# Design review: a minibinder against ApaG

The target is the bacterial protein ApaG: MHTTDSQPSARPDTPPDIEVIAVPTFLAQHSDVTQNRFVFAYSITLHNRGHEAARLLERHWIITHADGQTEVVRGPGVVGEQPLLEPGASYTYSSGAVIPTPVGTMHGDYLFVRANGERFTVPIPSFTLSIPRVLH

The starting design is an 82-residue minibinder: MSVREAALELLRAAGLDEKEAKKYRVLFIFVIKYEDGSYRMGIVLKNRKTGEIKEGSIELKDFTEEDVEEISDLLNKIASTQ

In silico complex, binder last:
């Protein structure tokens, strides 16, 4: 009697269904170092790598300034938008963050929902906001 | 509508007039460009003393990318005058 008992298919670490790409840039023209105002643009791309549609419900951002102070912001979607990402679709938006230090970090997560009501979170990988090092 | 009028409208969408906005600082400015060339622009502000968060957004038609950048500059200047 032949048994075809292959090992149970345990899913190894699965990449997130939603890929998050953040690309930051320092905006020297819009900053004012004499008033400790440092402006960074960043482009966020959300790409649905999964096989099911998902709607962006909430954003959760954690910003840490170089002085150690932390800002936490939660809110629905991308202010005024809760896009539905079909399988294979991408959604891109631009944002500017204003911090009082020349260096900081951003990270967080997005909350999504599927058509069946299942909610899941997608981490936003940490990225650095930094002025160019050539200041000295 | 002018760049300045648009900046004030965005503040009003966040529940603030220009005088009240001086009590806040800008945390984020969001820009979404639609396929028809129009924009949605959002702002998130934090009260300097209490930490209260306010946010709002508006749609902008017939504005250029340069106009949107200028709106962002005006908002940062309005909320950073202390």
């Amino acid at each position: 009697m032949h048994t075809t008992d292959s090992q149970p298919s345990a899913r190894p670490d699965t990449p997130p269904d939603i890929e998050v790409i953040a690309v930051p840039t320092f905006l020297a023209q819009h900053s004012d170092v004499t008033q400790n105002r440092f402006v960074f643009a960043y482009s966020i791309t959300l790409h649905n790598r999964g096989h099911e549609a998902a709607r962006l419900l909430e954003r959760h951002w954690i910003i840490t300034h170089a002085d150690g102070q932390t800002e936490v912001v939660r809110g629905p979607g991308v202010v005024g938008e809760q896009p539905l990402l079909e399988p294979g679709a991408s959604y891109t938006y631009s944002s500017g963050a204003v911090i009082p230090t020349p260096v900081g970090t951003m990270h967080g997560d997005y909350l999504f929902v599927r058509a069946n009501g299942e909610r899941f979170t997608v981490p936003i990988p940490s990225f650095t906001l930094s002025i160019p090092r050539v200041l000295h | 509508m002018s760049v300045r009028e648009a900046a004030l409208e965005l503040l009003r969408a966040a529940g603030l007039d220009e005088k009240e906005a001086k009590k806040y600082r800008v945390l984020f400015i969001f820009v979404i460009k639609y396929e028809d060339g129009s924009y949605r622009m959002g702002i998130v502000l934090k009260n300097r003393k209490t930490g209260e968060i306010k946010e709002g957004s508006i749609e902008l038609k017939d504005f250029t990318e340069e106009d949107v950048e200028e709106i962002s500059d005006l908002l940062n200047k309005i909320a950073s005058t202390q």

The site centres on the target strand running through Ser94 to Val98, which pairs with the binder's first strand by backbone hydrogen bonds. Binder Phe28 occupies a hydrophobic patch that includes target Tyr42, Val73 and Ala97, while binder Phe30 and Ile32 lie toward the target's Val79–Glu81 loop. Salt bridges reach target Arg59, Glu71 and Glu81, and the binder's third helix meets target His30.

All structures and outcomes here are computed predictions, and none has been measured in an experiment. Each candidate makes replacements in the parent sequence, meaning the best binder design up to that point.

## Candidate 1: Ile31, Gln55, Ile57, Thr80

With isoleucine in place of Val31 and Ser57, glutamine in place of Glu55 and threonine in place of Ser80, this binder is predicted to bind far less tightly. No reliable complex emerges, so its contacts are unknown. Glutamine cannot keep Glu55's salt bridge to target Arg59, which is one possible cause. The parent sequence stands.

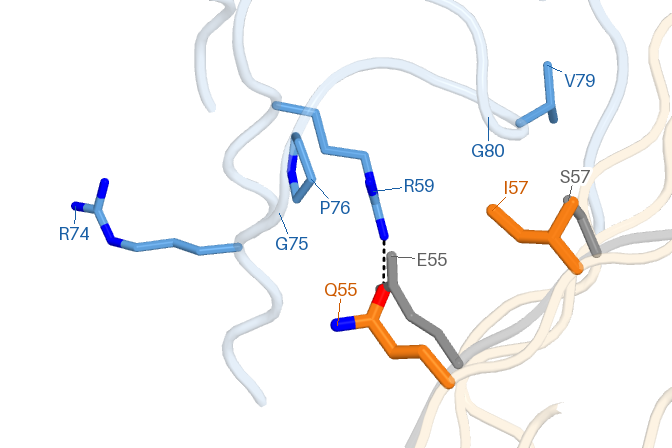
Glutamine in place of Glu55 and isoleucine in place of Ser57 near target Arg59 and Val79, with old side chains gray, new ones orange and target residues blue. Here and below, any dashes link polar atoms that lie close in one sampled model; a bond that most other predictions lack is treated as absent in the text.

## Candidate 2: Ala31, Ala56, Asn57, Lys69

Should the binder carry alanine in place of Val31 and Gly56, asparagine in place of Ser57 and lysine in place of Glu69, its predicted affinity falls sharply. Its placement is again uncertain. Val31 pairs with target Ser94, and alanine favors strands less, so that pairing may suffer. Nothing carries forward.

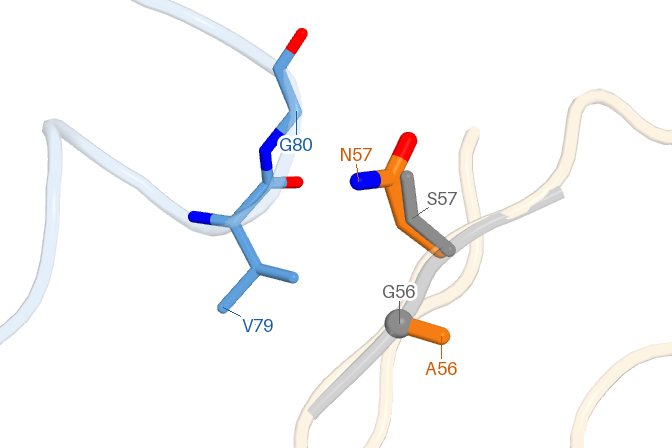
Asparagine in place of Ser57 and alanine in place of Gly56, overlaid on the parent's pose near target Val79 and Gly80.

## Candidate 3: Ser30, Leu76

With serine in place of Phe30 and leucine in place of Asn76, the variant's modelled affinity appears higher than the parent's. Ser30 gives up the ring's contacts with target Arg59, Val78 and Tyr93, but stays against Val79 and hydrogen-bonds to Ser95. On the third helix, Leu76 settles against target Arg37, which asparagine only grazed. Either gain could outweigh the losses, which include binder Arg40's salt bridge to target Glu81. Both replacements are kept.

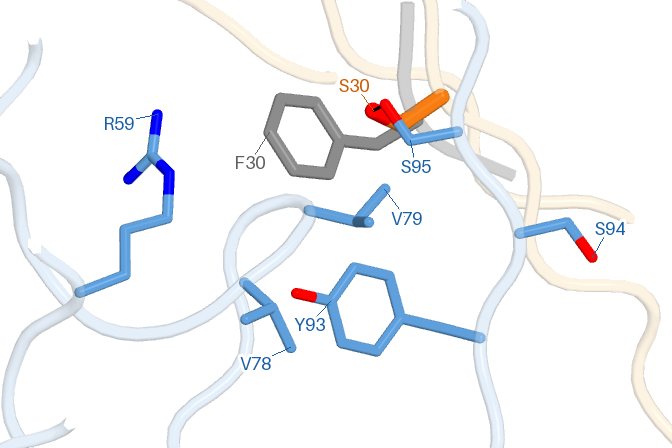
Serine in place of Phe30, near target Arg59, Val79 and Ser95.

## Candidate 4: Ile27, Ile40

With isoleucine in place of both Leu27 and Arg40, this binder is expected to bind about as tightly as the parent. Position 27 bonds to target Val98 through its backbone, which isoleucine does equally. On the second strand, Ile40 loses a hydrogen bond to target Val79 but still rests against it and Glu81. Neither replacement is adopted.

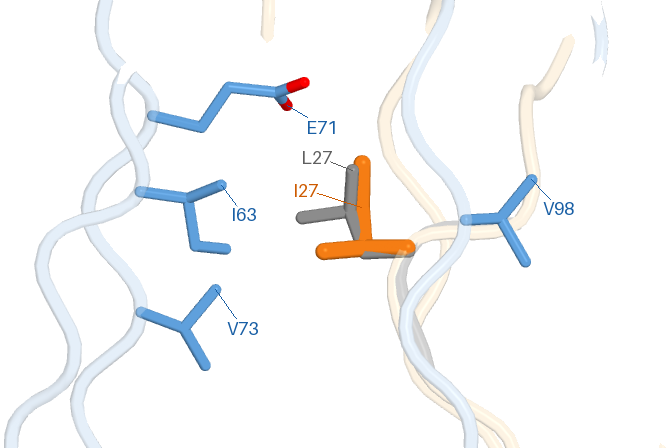
Isoleucine in place of Leu27, near target Glu71 and Val98.

## Candidate 5: Thr29, Phe40, Ile76, Val81

Should the binder carry threonine in place of Ile29, phenylalanine in place of Arg40, isoleucine in place of Leu76 and valine in place of Thr81, its computed affinity falls. Thr29 preserves strand pairing, and Ile76 adds contact with target Val39 and Val98. However, binder positions 32 and 40 both leave target Val79, which may cost more than the new contacts return. The parent sequence stays.

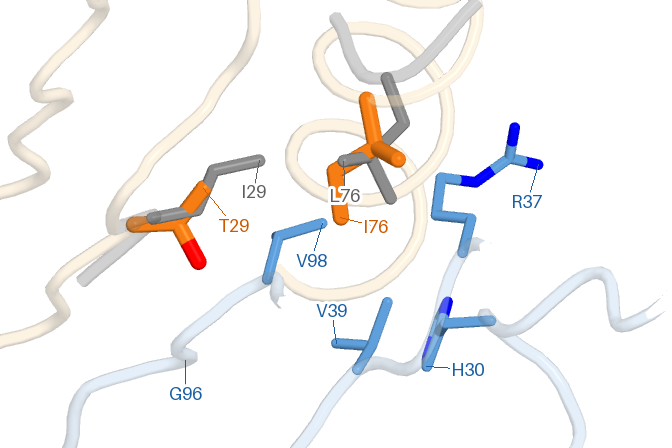
Isoleucine in place of Leu76 and threonine in place of Ile29, near target Arg37, Gly96 and Val98.

## Candidate 6: Leu28, Leu48

The variant with leucine in place of both Phe28 and Arg48 appears to have higher predicted affinity than the parent. Leu28 holds target Tyr42, Val73 and Ala97 while releasing Trp61, Ile63 and Met106. Binder Arg25 and Ile29 gain hydrogen bonds to the target strand, suggesting that a smaller side chain lets the strands seat better. Loop position 48 has no lasting target contact before or after, though an indirect contribution is possible. Both replacements carry forward.

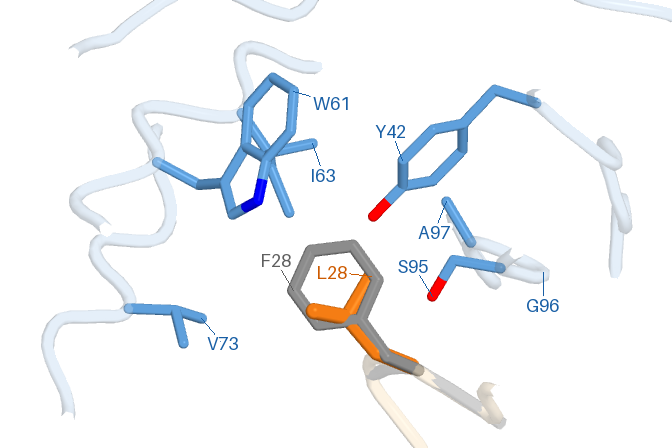
Leucine in place of Phe28, near target Tyr42, Trp61, Val73 and Ala97.

## Candidate 7: Ile10, Ile72

With isoleucine in place of both Leu10 and Ser72, this binder is predicted to bind more tightly. Ser72 made no lasting contact, whereas Ile72 lies against target His30, offering the ring a nonpolar surface. That is the likelier explanation, since position 10 in the first helix stays off the interface, but neither is tested alone. Both join the parent sequence.

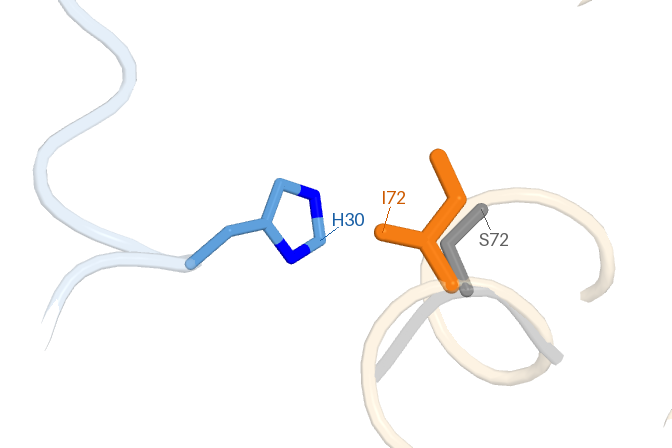
Isoleucine in place of Ser72, beside target His30.

## Candidate 8: Arg46, Arg76

Should the binder carry arginine in place of both Lys46 and Leu76, its expected affinity drops steeply. Arg46 preserves the salt bridge to target Glu71. Position 76, however, leaves target Arg37 for His30, and binder Ile72 loses its hold on that histidine. Repulsion between Arg76 and the target's arginine may drive this rearrangement. Neither is retained.

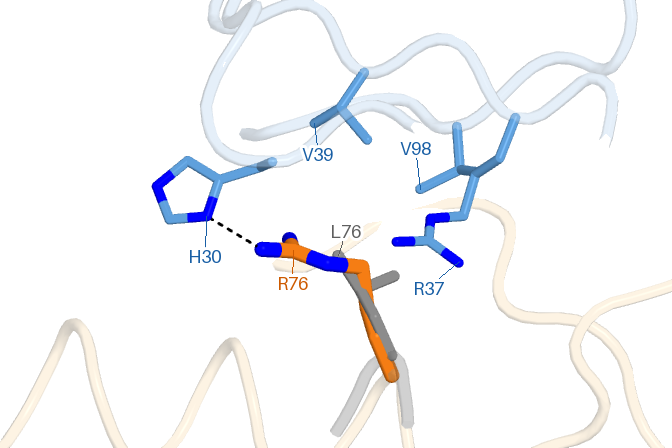
Arginine in place of Leu76, near target His30 and Arg37.

## Candidate 9: Asp69, Lys70

With aspartate in place of Glu69 and lysine in place of Glu70, modelled affinity seems about the same as the parent's. The shorter Asp69 loses a hydrogen bond to target His30 and only brushes it, suggesting that this bond is dispensable. Position 70 remains out of steady contact. The parent sequence is unchanged.

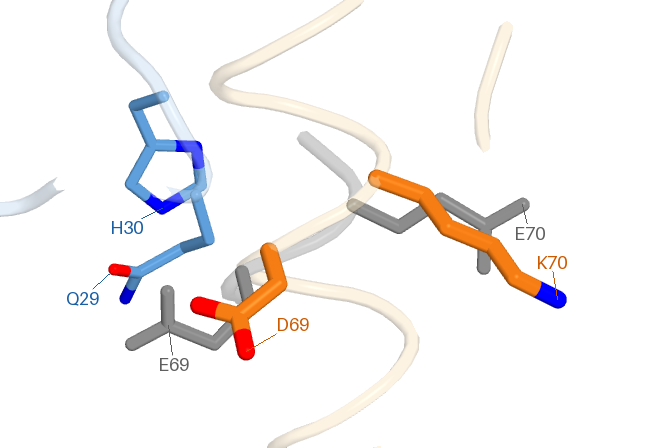
Aspartate in place of Glu69 and lysine in place of Glu70, near target Gln29 and His30.

## Candidate 10: Met26, Val27, Tyr30, Met32

With methionine in place of Val26 and Ile32, valine in place of Leu27 and tyrosine in place of Ser30, this binder is predicted to bind less tightly. Positions 26 and 27 keep their contacts. Tyr30 reaches target Tyr93 but forfeits the hydrogen bond to Ser95, while binder positions 32 and 57 lose target Val79. The large ring may crowd its neighbours. The set is dropped.

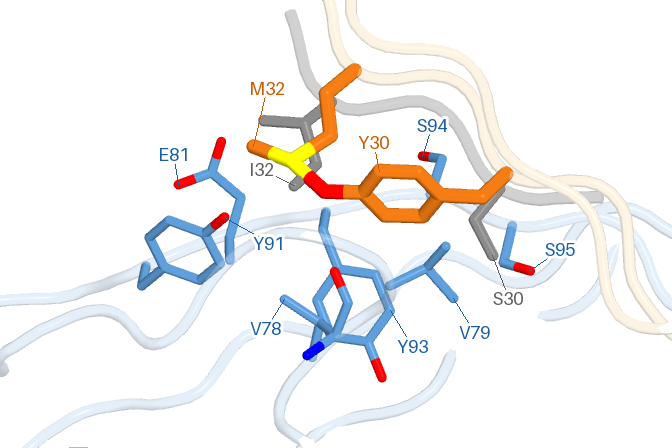
Tyrosine in place of Ser30 and methionine in place of Ile32, near target Val79, Glu81 and Tyr93.

## Candidate 11: Glu28, Lys30, Ile31, Leu34

Should the binder carry glutamate in place of Leu28, lysine in place of Ser30, isoleucine in place of Val31 and leucine in place of Tyr34, its computed affinity falls greatly. Glu28 hydrogen-bonds to target Tyr42 but abandons the hydrophobic packing, and Lys30 brings positive charge close to target Arg59. Leu34 cannot supply tyrosine's hydrogen bond to target Glu81. All three plausibly hurt, and the parent sequence stands.

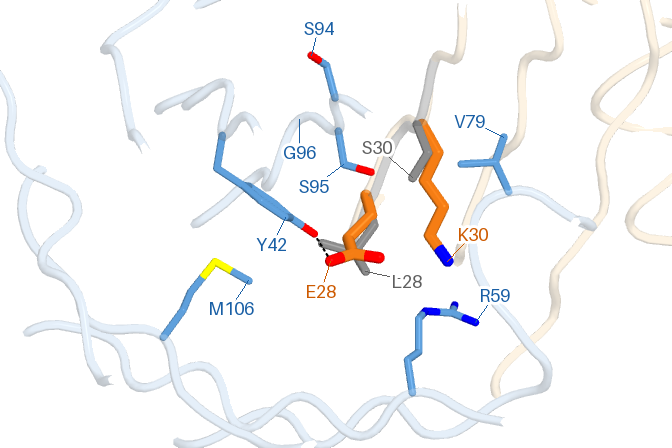
Glutamate in place of Leu28 and lysine in place of Ser30, near target Tyr42 and Arg59.

## Candidate 12: Gln30, Phe57

The variant with glutamine in place of Ser30 and phenylalanine in place of Ser57 seems roughly level with the parent in predicted affinity. Neutral Gln30 hydrogen-bonds to both target Arg59 and Ser95. On the third strand, Phe57 covers target Val79 and Gly80 but loses serine's bond to the Val79 backbone. Gains and losses may cancel, and neither replacement is kept.

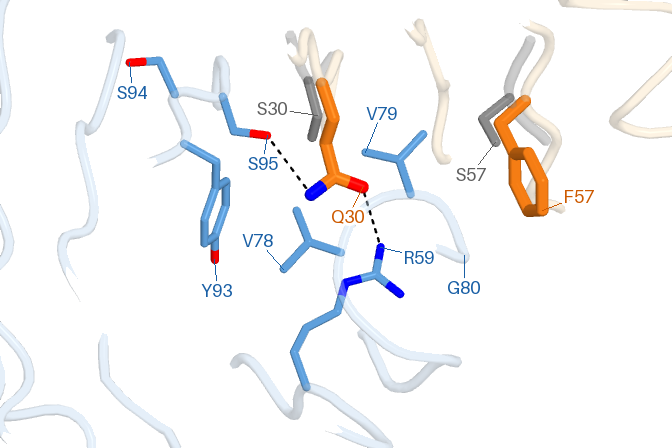
Glutamine in place of Ser30 and phenylalanine in place of Ser57, near target Arg59, Val79 and Ser95.

## Candidate 13: Gln30, Ser72

With glutamine in place of Ser30 and serine in place of Ile72, this binder is expected to bind less tightly. Gln30 bonds to target Arg59 but not Ser95. Ser72 scarcely reaches target His30, and binder Glu69 loses its hydrogen bond there. Since glutamine is tolerated in the previous candidate, suspicion falls on the removal of Ile72, without proof. The parent sequence stays.

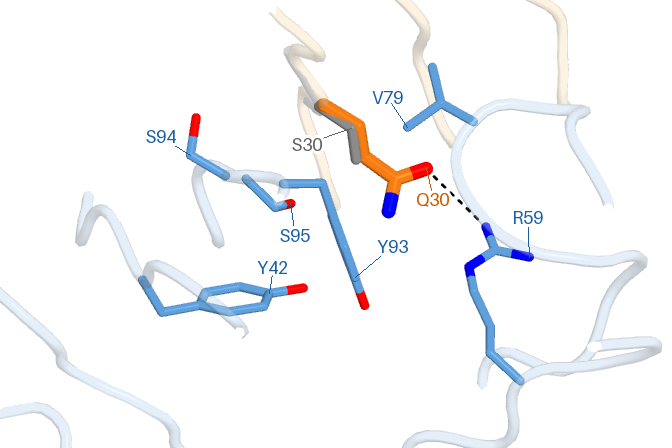
Glutamine in place of Ser30, near target Arg59, Val79 and Ser95.

## Candidate 14: His30, Met32, Ile57, Ser81

Should the binder carry histidine in place of Ser30, methionine in place of Ile32, isoleucine in place of Ser57 and serine in place of Thr81, its predicted affinity rises. Binder His30 keeps the hydrogen bond to target Ser95, Met32 extends to target Tyr93, and Ile57 reaches target Gly80. All three touch target Val79. This broader packing may offset weaker contact between position 81 and target Gln35, and the lost bond between binder Val31 and target Ser94. All four carry forward together.

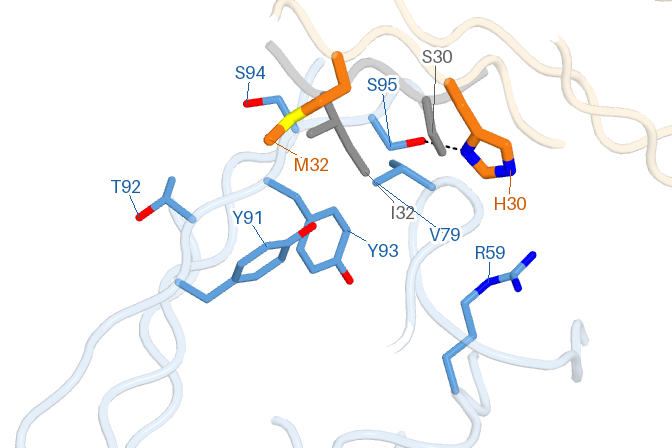
Methionine in place of Ile32 and histidine in place of Ser30, near target Val79, Tyr93 and Ser95.

## Candidate 15: Arg30, Leu55

With arginine in place of binder His30 and leucine in place of Glu55, modelled affinity appears far lower than the parent's. There is no dependable structure to inspect. The pair would remove a salt bridge to target Arg59 and add positive charge nearby, a plausible electrostatic penalty. Both are discarded.

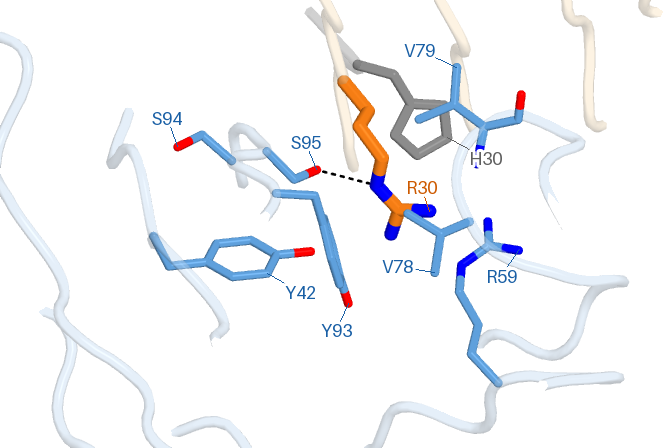
Arginine in place of binder His30, near target Arg59, Val79 and Ser95.

## Candidate 16: Asn25, Lys30, Leu55, Phe76

With asparagine in place of Arg25, lysine in place of His30, leucine in place of Glu55 and phenylalanine in place of Leu76, this binder is predicted to bind far less tightly. It cannot be placed reliably, so the cause is uncertain. The replacements remove charged partners of target Glu71 and Arg59, and again make binder position 30 positive. None is kept.

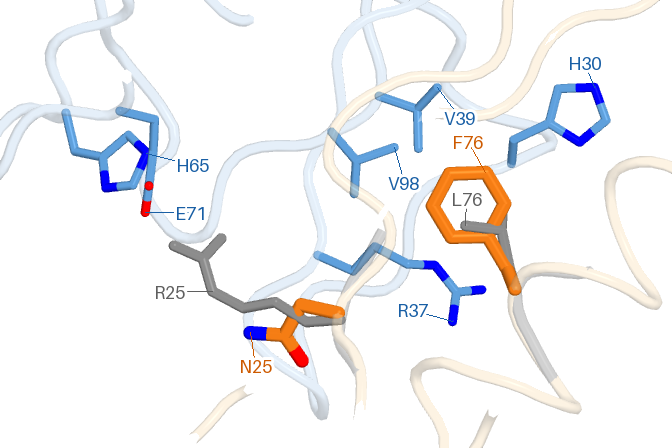
Phenylalanine in place of Leu76 and asparagine in place of Arg25, overlaid on the parent's pose near target Arg37, Glu71 and Val98.

## Candidate 17: Arg30, Lys32, Asn34, Glu77

Should the binder carry arginine in place of His30, lysine in place of Met32, asparagine in place of Tyr34 and glutamate in place of Lys77, its computed affinity drops sharply. Arg30 sits near target Arg59, where repulsion is likely. Lys32 trades packing against target Val79 and Tyr93 for a salt bridge to Glu81, which binder Asn34 no longer reaches. Position 77 stays off the interface. The parent sequence stands.

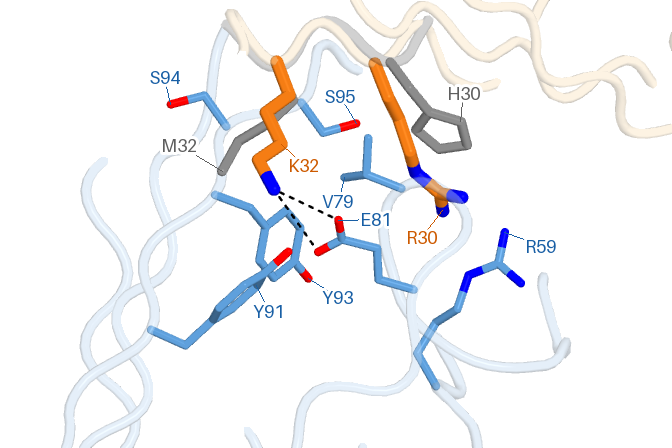
Arginine in place of binder His30 and lysine in place of Met32, near target Arg59, Val79 and Glu81.

## The resulting design

The best design overall is candidate 14, predicted to bind far more tightly than the start: MSVREAALEILRAAGLDEKEAKKYRVLLIHVMKYEDGSYRMGIVLKNLKTGEIKEGIIELKDFTEEDVEEIIDLLLKIASSQ

It carries the new residues Ile10, Leu28, His30, Met32, Leu48, Ile57, Ile72, Leu76 and Ser81.

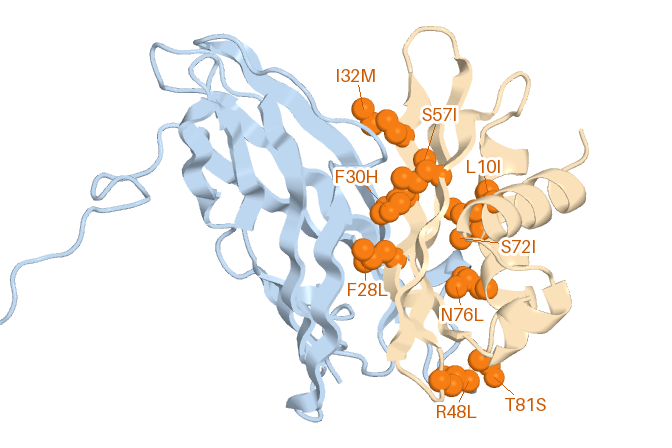
The final complex, with the target pale blue, the binder pale orange and side chains that differ from the start as orange spheres.

## What ApaG asks of a binder

Because every replacement comes with others, preferences at single positions are inferences. The predictions favor a binder strand paired through positions 27 and 29 with target Val98 and Gly96. Between them, leucine at 28 suits the hydrophobic patch around target Tyr42. Binder position 30 favors a neutral hydrogen-bonding side chain for target Ser95, such as histidine or serine. Alongside that histidine, Met32 and Ile57 give target Val79 nonpolar cover, although both also occur in poorer combinations.

On the binder's helix, the predictions favor isoleucine at 72 against target His30 and leucine at 76 against target Arg37 and Val98. They also favor keeping Glu55 for target Arg59, Tyr34 for target Glu81, and positive side chains at 25 and 46 for target Glu71.

The features to avoid are positive charge at binder position 30 and removal of Glu55, each of which accompanies a large predicted loss every time it appears. On thinner evidence, the predictions also disfavor charged side chains at the packing positions 28, 32 and 76.